# Fitting a minibinder to a MEKHLA domain

How can one small protein suit a surface that mixes oily side chains, charged groups and exposed backbone? It must cover the hydrophobic parts while finding partners for the polar groups it takes out of water. Here the target is a MEKHLA domain-containing protein, and the binder has 71 residues.

Target sequence: MSSLALIQLLLSSYRQLLGHDLVPATVDLIDAAAWLQHEAPFCVLAHDASTDPRFIFANDSAHRCFDYPDGQLLGLPSRLSAATPDQQEREQLLNAVREHGYACGYRGLRIAKTGRRFWIEDVTVWNLIDEMGVRHGQAATYRRWRDAPDSAATSVATLSQSQDSPQ

Starting binder: MKLEAERDRKENVYEIRVRFDDGRVHNFEYDLDGRLLGFDYGKNSLSDFSIEEFREALRKAKEKVEEILAQ

The predicted pose of the binder on its target:
């Protein structure tokens, strides 16, 4: 499938299932595709329908969010981006998507190429279904991400001590 | 188009709000290094904006946060 055909599938499946558009108003698919790939400040990823799904789409924001050079997310197994032990949460999400074709509002822990752990929040997941009813994979989009702080940052007042400052 | 900026010290982010003359809003959140962390449209949807309007809002928000970081 061409890159433009895949983006058209992303957009049409999203609108069909969610009832609103994934991109700003435009009359031109080429402009919408370029905007989604290169300009959208939110992240979009999609994987194929294989038994070990691999990424077939990721926009520039998704590459930056996962600390991958442009293009290098493509072909990677999607399971490698999820932090253990969220395997059960992923299965529950996939079951909900199987039943309804989409799911909204989920939160997941992810691992960047650098090993950085981060939360993706308010995530929408949807099936990529063409006009013949064939499922080509699954996509996700999210507009919020945060480092996953597990550090025990104390918020109570403590006595300050002098320390050398780095230059 | 009107910009408002705020530092959220609890989350250690800058929040930049871009308000259009008709009341539509883009909210952007940046970390203290100027990296975008998230955004929302208030009660609007993305298709309530043209691509050109979105580009202008994003450009202005980025300029504002860079201005703050240069101070």
């Amino acid at each position: 499938m061409s890159s433009l055909a895949l983006i058209q599938l992303l957009l049409s499946s999203y609108r069909q299932l969610l009832g609103h558009d994934l991109v700003p108003a435009t009359v031109d698919l080429i402009d919408a595709a370029a905007w989604l790939q290169h300009e959208a400040p939110f992240c979009v990823l999609a994987h194929d329908a294989s038994t070990d799904p691999r990424f077939i789409f990721a926009n520039d924001s998704a590459h930056r969010c996962f600390d991958y050079p442009d293009g290098q997310l493509l072909g990677l197994p999607s399971r490698l981006s999820a932090a253990t032990p969220d395997q059960q949460e992923r299965e529950q999400l996939l079951n909900a998507v199987r039943e309804h074709g989409y799911a909204c509002g989920y939160r997941g822990l992810r691992i960047a190429k650098t090993g950085r752990r981060f939360w993706i929040e308010d995530v929408t997941v949807w099936n990529l279904i063409d006009e013949m009813g064939v499922r080509h994979g699954q996509a996700a989009t999210y507009r919020r991400w945060r480092d996953a702080p597990d550090s025990a940052a104390t918020s109570v007042a403590t006595l300050s001590q002098s320390q050398d400052s780095p230059q | 188009m009107k910009l408002e900026a705020e530092r959220d010290r609890k989350e250690n982010v800058y929040e930049i709000r871009v308000r259009f003359d008709d009341g539509r809003v883009h909210n952007f959140e940046y970390d203290l290094d100027g990296r975008l962390l998230g955004f929302d449209y208030g009660k609007n949807s993305l298709s309530d904006f043209s691509i050109e309007e979105f580009r202008e809002a994003l450009r202005k928000a980025k300029e504002k946060v860079e201005e703050i970081l240069a101070q």

All structures and binding verdicts here are computed, with no experiment behind them. Each candidate makes substitutions in the parent sequence, the best binder so far, and is compared with it.

## Candidate 1

Phenylalanine goes in place of Tyr41, a loop residue resting on target Arg143, and tyrosine in place of helical Leu58, which grazes target Glu39. Does the binder become less sticky?

Prediction: No, it is modelled as stickier, and both substitutions carry forward. Phe41 only brushes target Arg143, while Tyr58 reaches target Pro41. A ring against proline may supply the gain, though neither substitution is tested alone.

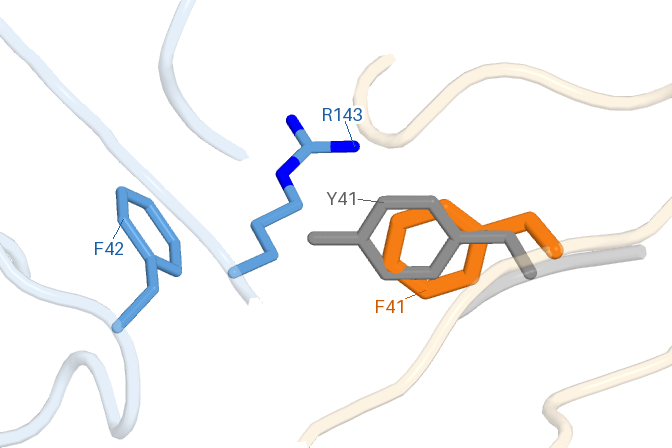
Phenylalanine (orange) in place of Tyr41 (gray), with target Phe42 and Arg143 (blue). These views use one predicted model apiece and draw its polar contacts as dashes; only those that persist from model to model count as bonds in the text.

## Candidate 2

Isoleucine goes in place of Glu29, a strand residue salt-bridged to target Arg144 and Arg146. Methionine goes in place of helical Ile51, which touches target Pro24, Thr26, Asp31 and Trp35. Which way does binding move?

Prediction: Sharply downward, so the parent sequence stays. Ile29 forfeits both salt bridges, binder Leu37 loses target Arg146, and Met51 trades target Asp31 for Ala32. Lost charge pairing may contribute, as may methionine's different shape.

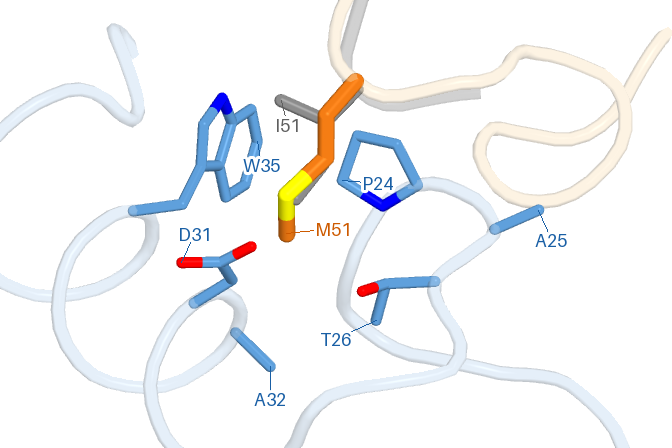
Methionine in place of Ile51, with target Pro24, Ala25, Thr26, Asp31, Ala32 and Trp35.

## Candidate 3

Serine goes in place of Leu46, a loop residue against target Val23, Pro24, Trp35 and Phe42. Leucine goes in place of helical Phe54, which meets target Trp35 and Pro41. Better binder, worse or equivalent?

Prediction: A far worse binder, and it is dropped. No reliable bound arrangement emerges, perhaps because shrinking both side chains removes too much hydrophobic surface.

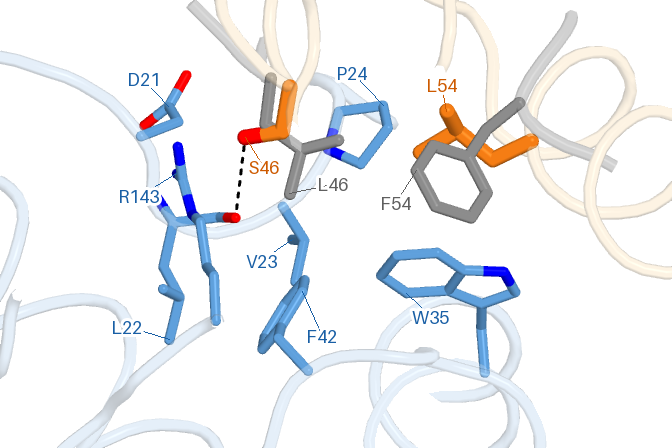
Serine in place of Leu46 and leucine in place of Phe54, with target Val23, Pro24, Trp35 and Phe42.

## Candidate 4

Glycine goes in place of Leu46, removing the side chain from that same hydrophobic patch. Does the binder lose stickiness?

Prediction: No, it is expected to gain, and Gly46 is kept. Its backbone hydrogen-bonds to that of target Asp21. Binder Phe41 settles against target Pro24 and Phe42, and binder Glu11 pairs with target Arg146, although some packing elsewhere is lost. Glycine's flexibility probably allows this rearrangement.

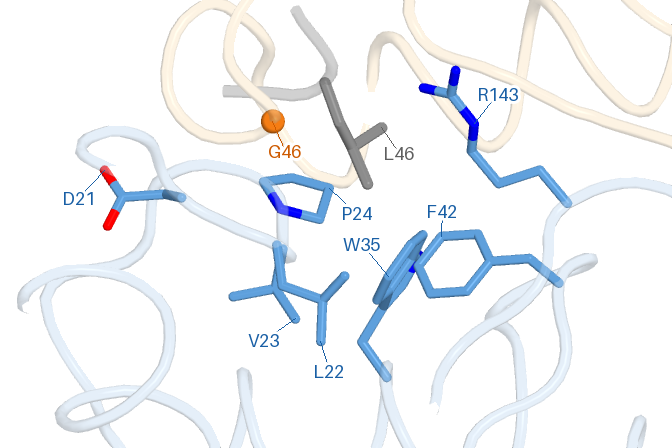
Glycine in place of Leu46, with target Asp21, Val23, Pro24, Trp35 and Phe42.

## Candidate 5

Leucine goes in place of Phe54, whose ring lies against target Trp35, Glu39 and Pro41. In which direction does binding change?

Prediction: Steeply downward, so Phe54 stays. Leucine still reaches target Trp35 and Pro41, but the binder shifts. Its Phe41 leaves target Pro24 and Phe42, and its Arg35 nears the like-charged target Arg116. In this parent sequence, the larger ring seems to steady the interface.

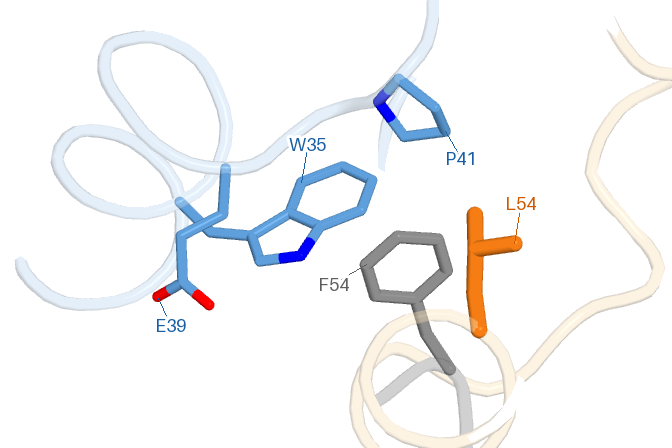
Leucine in place of Phe54, with target Trp35, Glu39 and Pro41.

## Candidate 6

Glutamate goes in place of Lys10, a loop residue without lasting target contact, and leucine in place of Gly46, the backbone partner of target Asp21. Is this binder better, worse or equivalent?

Prediction: Worse, and neither substitution is kept. Leu46 regains target Val23, Pro24 and Phe42, but binder Phe41 loses its packing and binder Glu11 its salt bridge. Either this exchange or the charge reversal could be responsible.

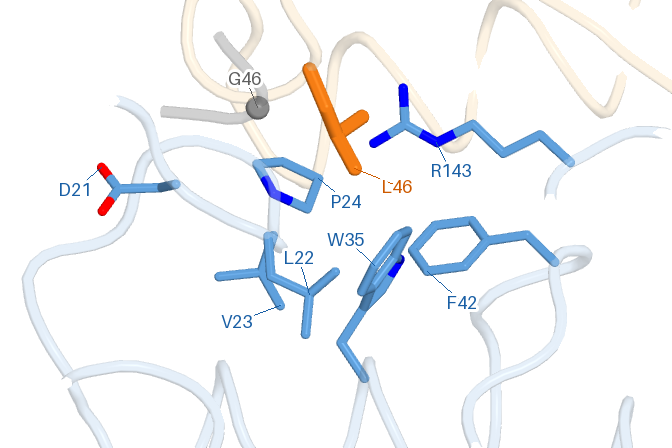
Leucine in place of Gly46, with target Asp21, Val23, Pro24 and Phe42.

## Candidate 7

Aspartate goes in place of loop residue Glu11, and histidine in place of helical Arg55. The originals form salt bridges with target Arg146 and Glu39, respectively. Does the binder become less sticky?

Prediction: Yes, far less, and the parent sequence stands. The binder cannot be placed with confidence. Aspartate is shorter and histidine mostly neutral, so both charge pairs may suffer.

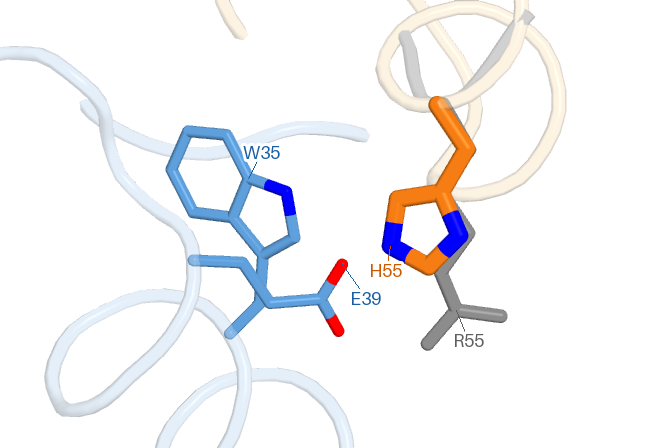
Histidine in place of Arg55, overlaid on the parent's pose, with target Trp35 and Glu39.

## Candidate 8

Histidine goes in place of Glu15, a strand residue with no regular target partner, and leucine in place of Phe54, which touches target Trp35, Glu39 and Pro41. Which way does binding go?

Prediction: Far downward, and the candidate is set aside. No dependable complex emerges. Leu54 alone is costly in this parent sequence, making it the likelier cause.

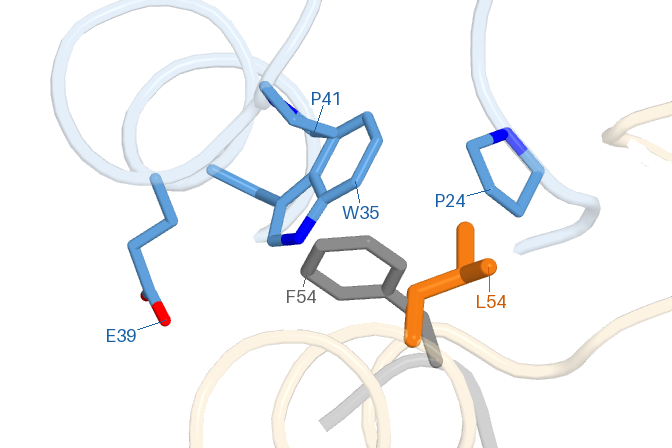
Leucine in place of Phe54, with target Pro24, Trp35, Glu39 and Pro41.

## Candidate 9

Histidine in place of the noncontacting Glu15 now accompanies leucine in place of Gly46, which bonds to target Asp21. Better, worse or equivalent?

Prediction: A worse binder, so the parent sequence remains. Leu46 covers target Val23, Pro24, Trp35 and Phe42, but the Asp21 bond and binder Glu11's salt bridge disappear. The resemblance to candidate 6 suggests that leucine is a poor trade in these two settings.

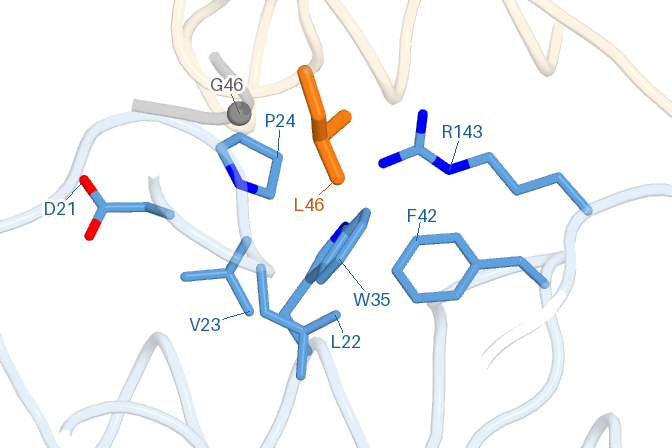
Leucine in place of Gly46, with target Asp21, Val23, Pro24, Trp35 and Phe42.

## Candidate 10

Glutamate goes in place of Lys10, which lacks a stable target contact, and isoleucine in place of Glu29, the partner of target Arg144 and Arg146. Is the binder less sticky?

Prediction: Yes, much less, and both substitutions are discarded. Its position on the target is uncertain. Removing two salt bridges may matter, but the effect of Glu10 cannot be separated out.

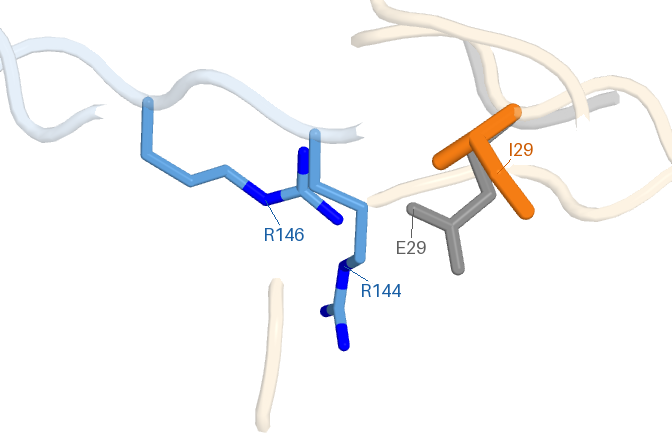
Isoleucine in place of Glu29, overlaid on the parent's pose, with target Arg144 and Arg146.

## Candidate 11

Glutamate goes in place of Phe39, a strand residue that covers target Pro41 and Phe42 and pairs backbones with target Arg143. Tyrosine goes in place of Arg55, the charge partner of target Glu39. Where does binding head?

Prediction: Strongly downward, and neither is retained. The binder docks differently, with its Glu39 meeting target Arg143 and Arg146, and its Tyr55 meeting target Pro24 and Trp35. Putting charge on an oily patch while removing a salt bridge plausibly undoes the original fit.

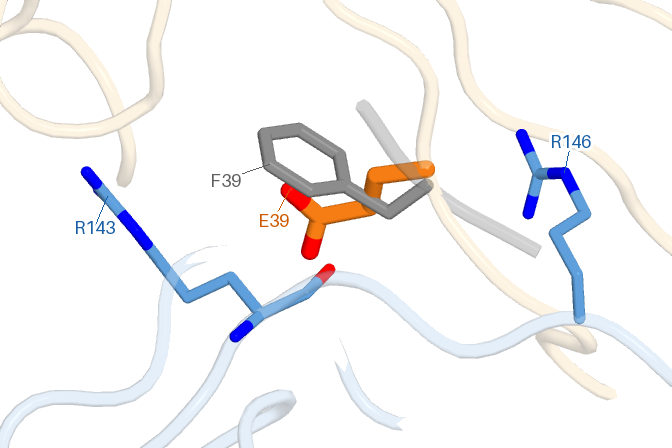
Glutamate in place of Phe39, with the parent overlaid on the candidate's pose beside target Arg143 and Arg146.

## Candidate 12

Leucine goes in place of Phe41, which rests on target Pro24 and Phe42, and threonine in place of Ile51, which meets target Pro24, Asp31 and Trp35. Better binder, worse or equivalent?

Prediction: Far worse, leaving the parent sequence unchanged. No trustworthy docking emerges. Both replacements are smaller and threonine is polar, so hydrophobic cover around target Pro24 probably thins.

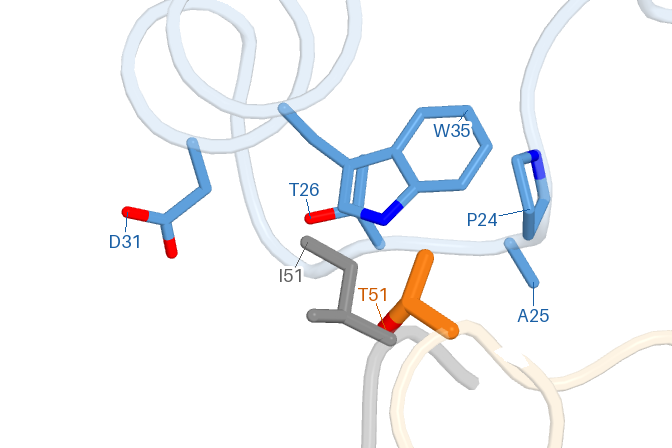
Threonine in place of Ile51, with target Pro24, Ala25, Thr26, Asp31 and Trp35.

## Candidate 13

Asparagine goes in place of His26, a strand residue without persistent target contact, and leucine in place of Gly46, which bonds to target Asp21. Does stickiness fall?

Prediction: No, modelled stickiness rises, and both substitutions carry forward. Leu46 now lies against target Leu22, Val23 and Phe42. Binder Phe41 moves to target Arg143, and binder Glu11 loses its salt bridge. Comparison with candidates 6 and 9 suggests that Asn26 helps, but it has no steady target partner, so the contacts do not explain how.

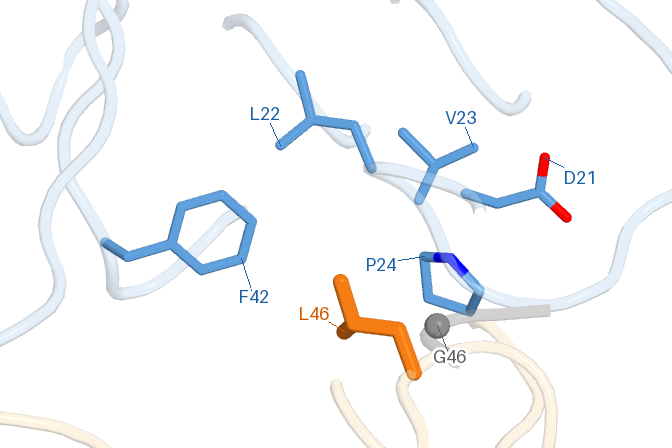
Leucine in place of Gly46, with target Asp21, Leu22, Val23, Pro24 and Phe42.

## Candidate 14

Aspartate goes in place of Phe54, now seated against target Pro24 and Trp35. In which direction does binding move?

Prediction: Sharply downward, so Phe54 stays. The binder finds no convincing placement, probably because burying a short, charged side chain against nonpolar rings is costly.

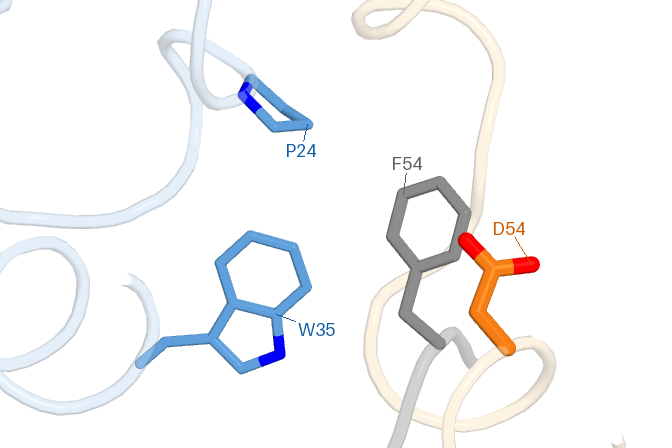
Aspartate in place of Phe54, with target Pro24 and Trp35.

## Candidate 15

Serine goes in place of Phe49, whose backbone bonds to target Ala25, and phenylalanine in place of its loop neighbor Ser50, which skims target Pro24 and Ala25. Better, worse or equivalent?

Prediction: A far worse binder, and the swap is dropped. The bound arrangement is unresolved. Moving the ring along by one position may distort the loop that presents the backbone bond.

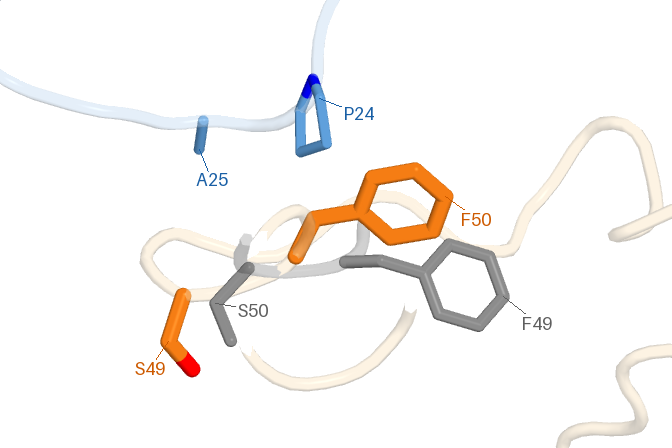
Serine in place of Phe49 and phenylalanine in place of Ser50, overlaid on the parent's pose, with target Pro24 and Ala25.

## Candidate 16

Isoleucine goes in place of Glu29, salt-bridged to target Arg144 and Arg146, and leucine in place of Phe54, against target Pro24 and Trp35. Does the binder become less sticky?

Prediction: No, it is computed to be stickier, and both are kept. Ile29 lies along target Arg144, binder Glu11 takes over target Arg146, and Leu54 keeps both of the ring's contacts. The earlier Leu54 candidates all lack Leu46, whose bulk may compensate here, though Asn26 or Ile29 could also matter. A substitution's value evidently depends on its background.

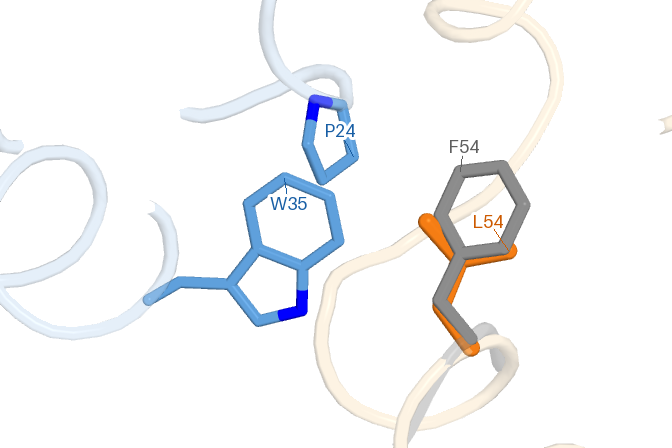
Leucine in place of Phe54, with target Pro24 and Trp35.

## What the target asks of a binder

Candidate 16 is the best overall, with a confidently modelled interface and far better predicted binding than the start.

Final binder: MKLEAERDRKENVYEIRVRFDDGRVNNFIYDLDGRLLGFDFGKNSLSDFSIEELREAYRKAKEKVEEILAQ

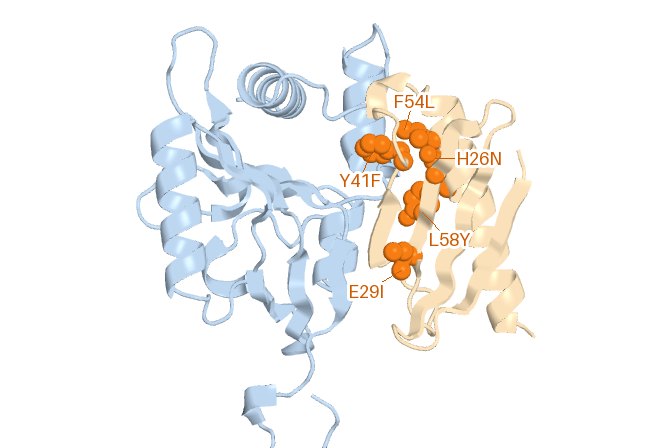
The final complex, with the target pale blue, the binder pale orange and side chains that differ from the start as orange spheres.

The predictions favor backbone pairing, with binder Leu37, Phe39 and Phe49 bonding to target Trp145, Arg143 and Ala25, respectively. Beside those bonds they favor hydrophobic cover: aromatic Phe39 and Tyr58 on target Pro41, Phe41 along target Arg143, and aliphatic Leu46, Ile51 and Leu54 across the patch formed by target Val23, Pro24, Trp35 and Phe42. Long charged side chains complete the fit, with binder Arg55 facing target Glu39 and a glutamate, finally Glu11, facing target Arg146.

They disfavor acid at binder position 54, and also the paired substitutions that put acid at 39, make 51 polar, replace Arg55 or move the ring from 49 to 50. The choices of glycine or leucine at 46, glutamate or isoleucine at 29, and phenylalanine or leucine at 54 depend on the surrounding sequence and are best judged together.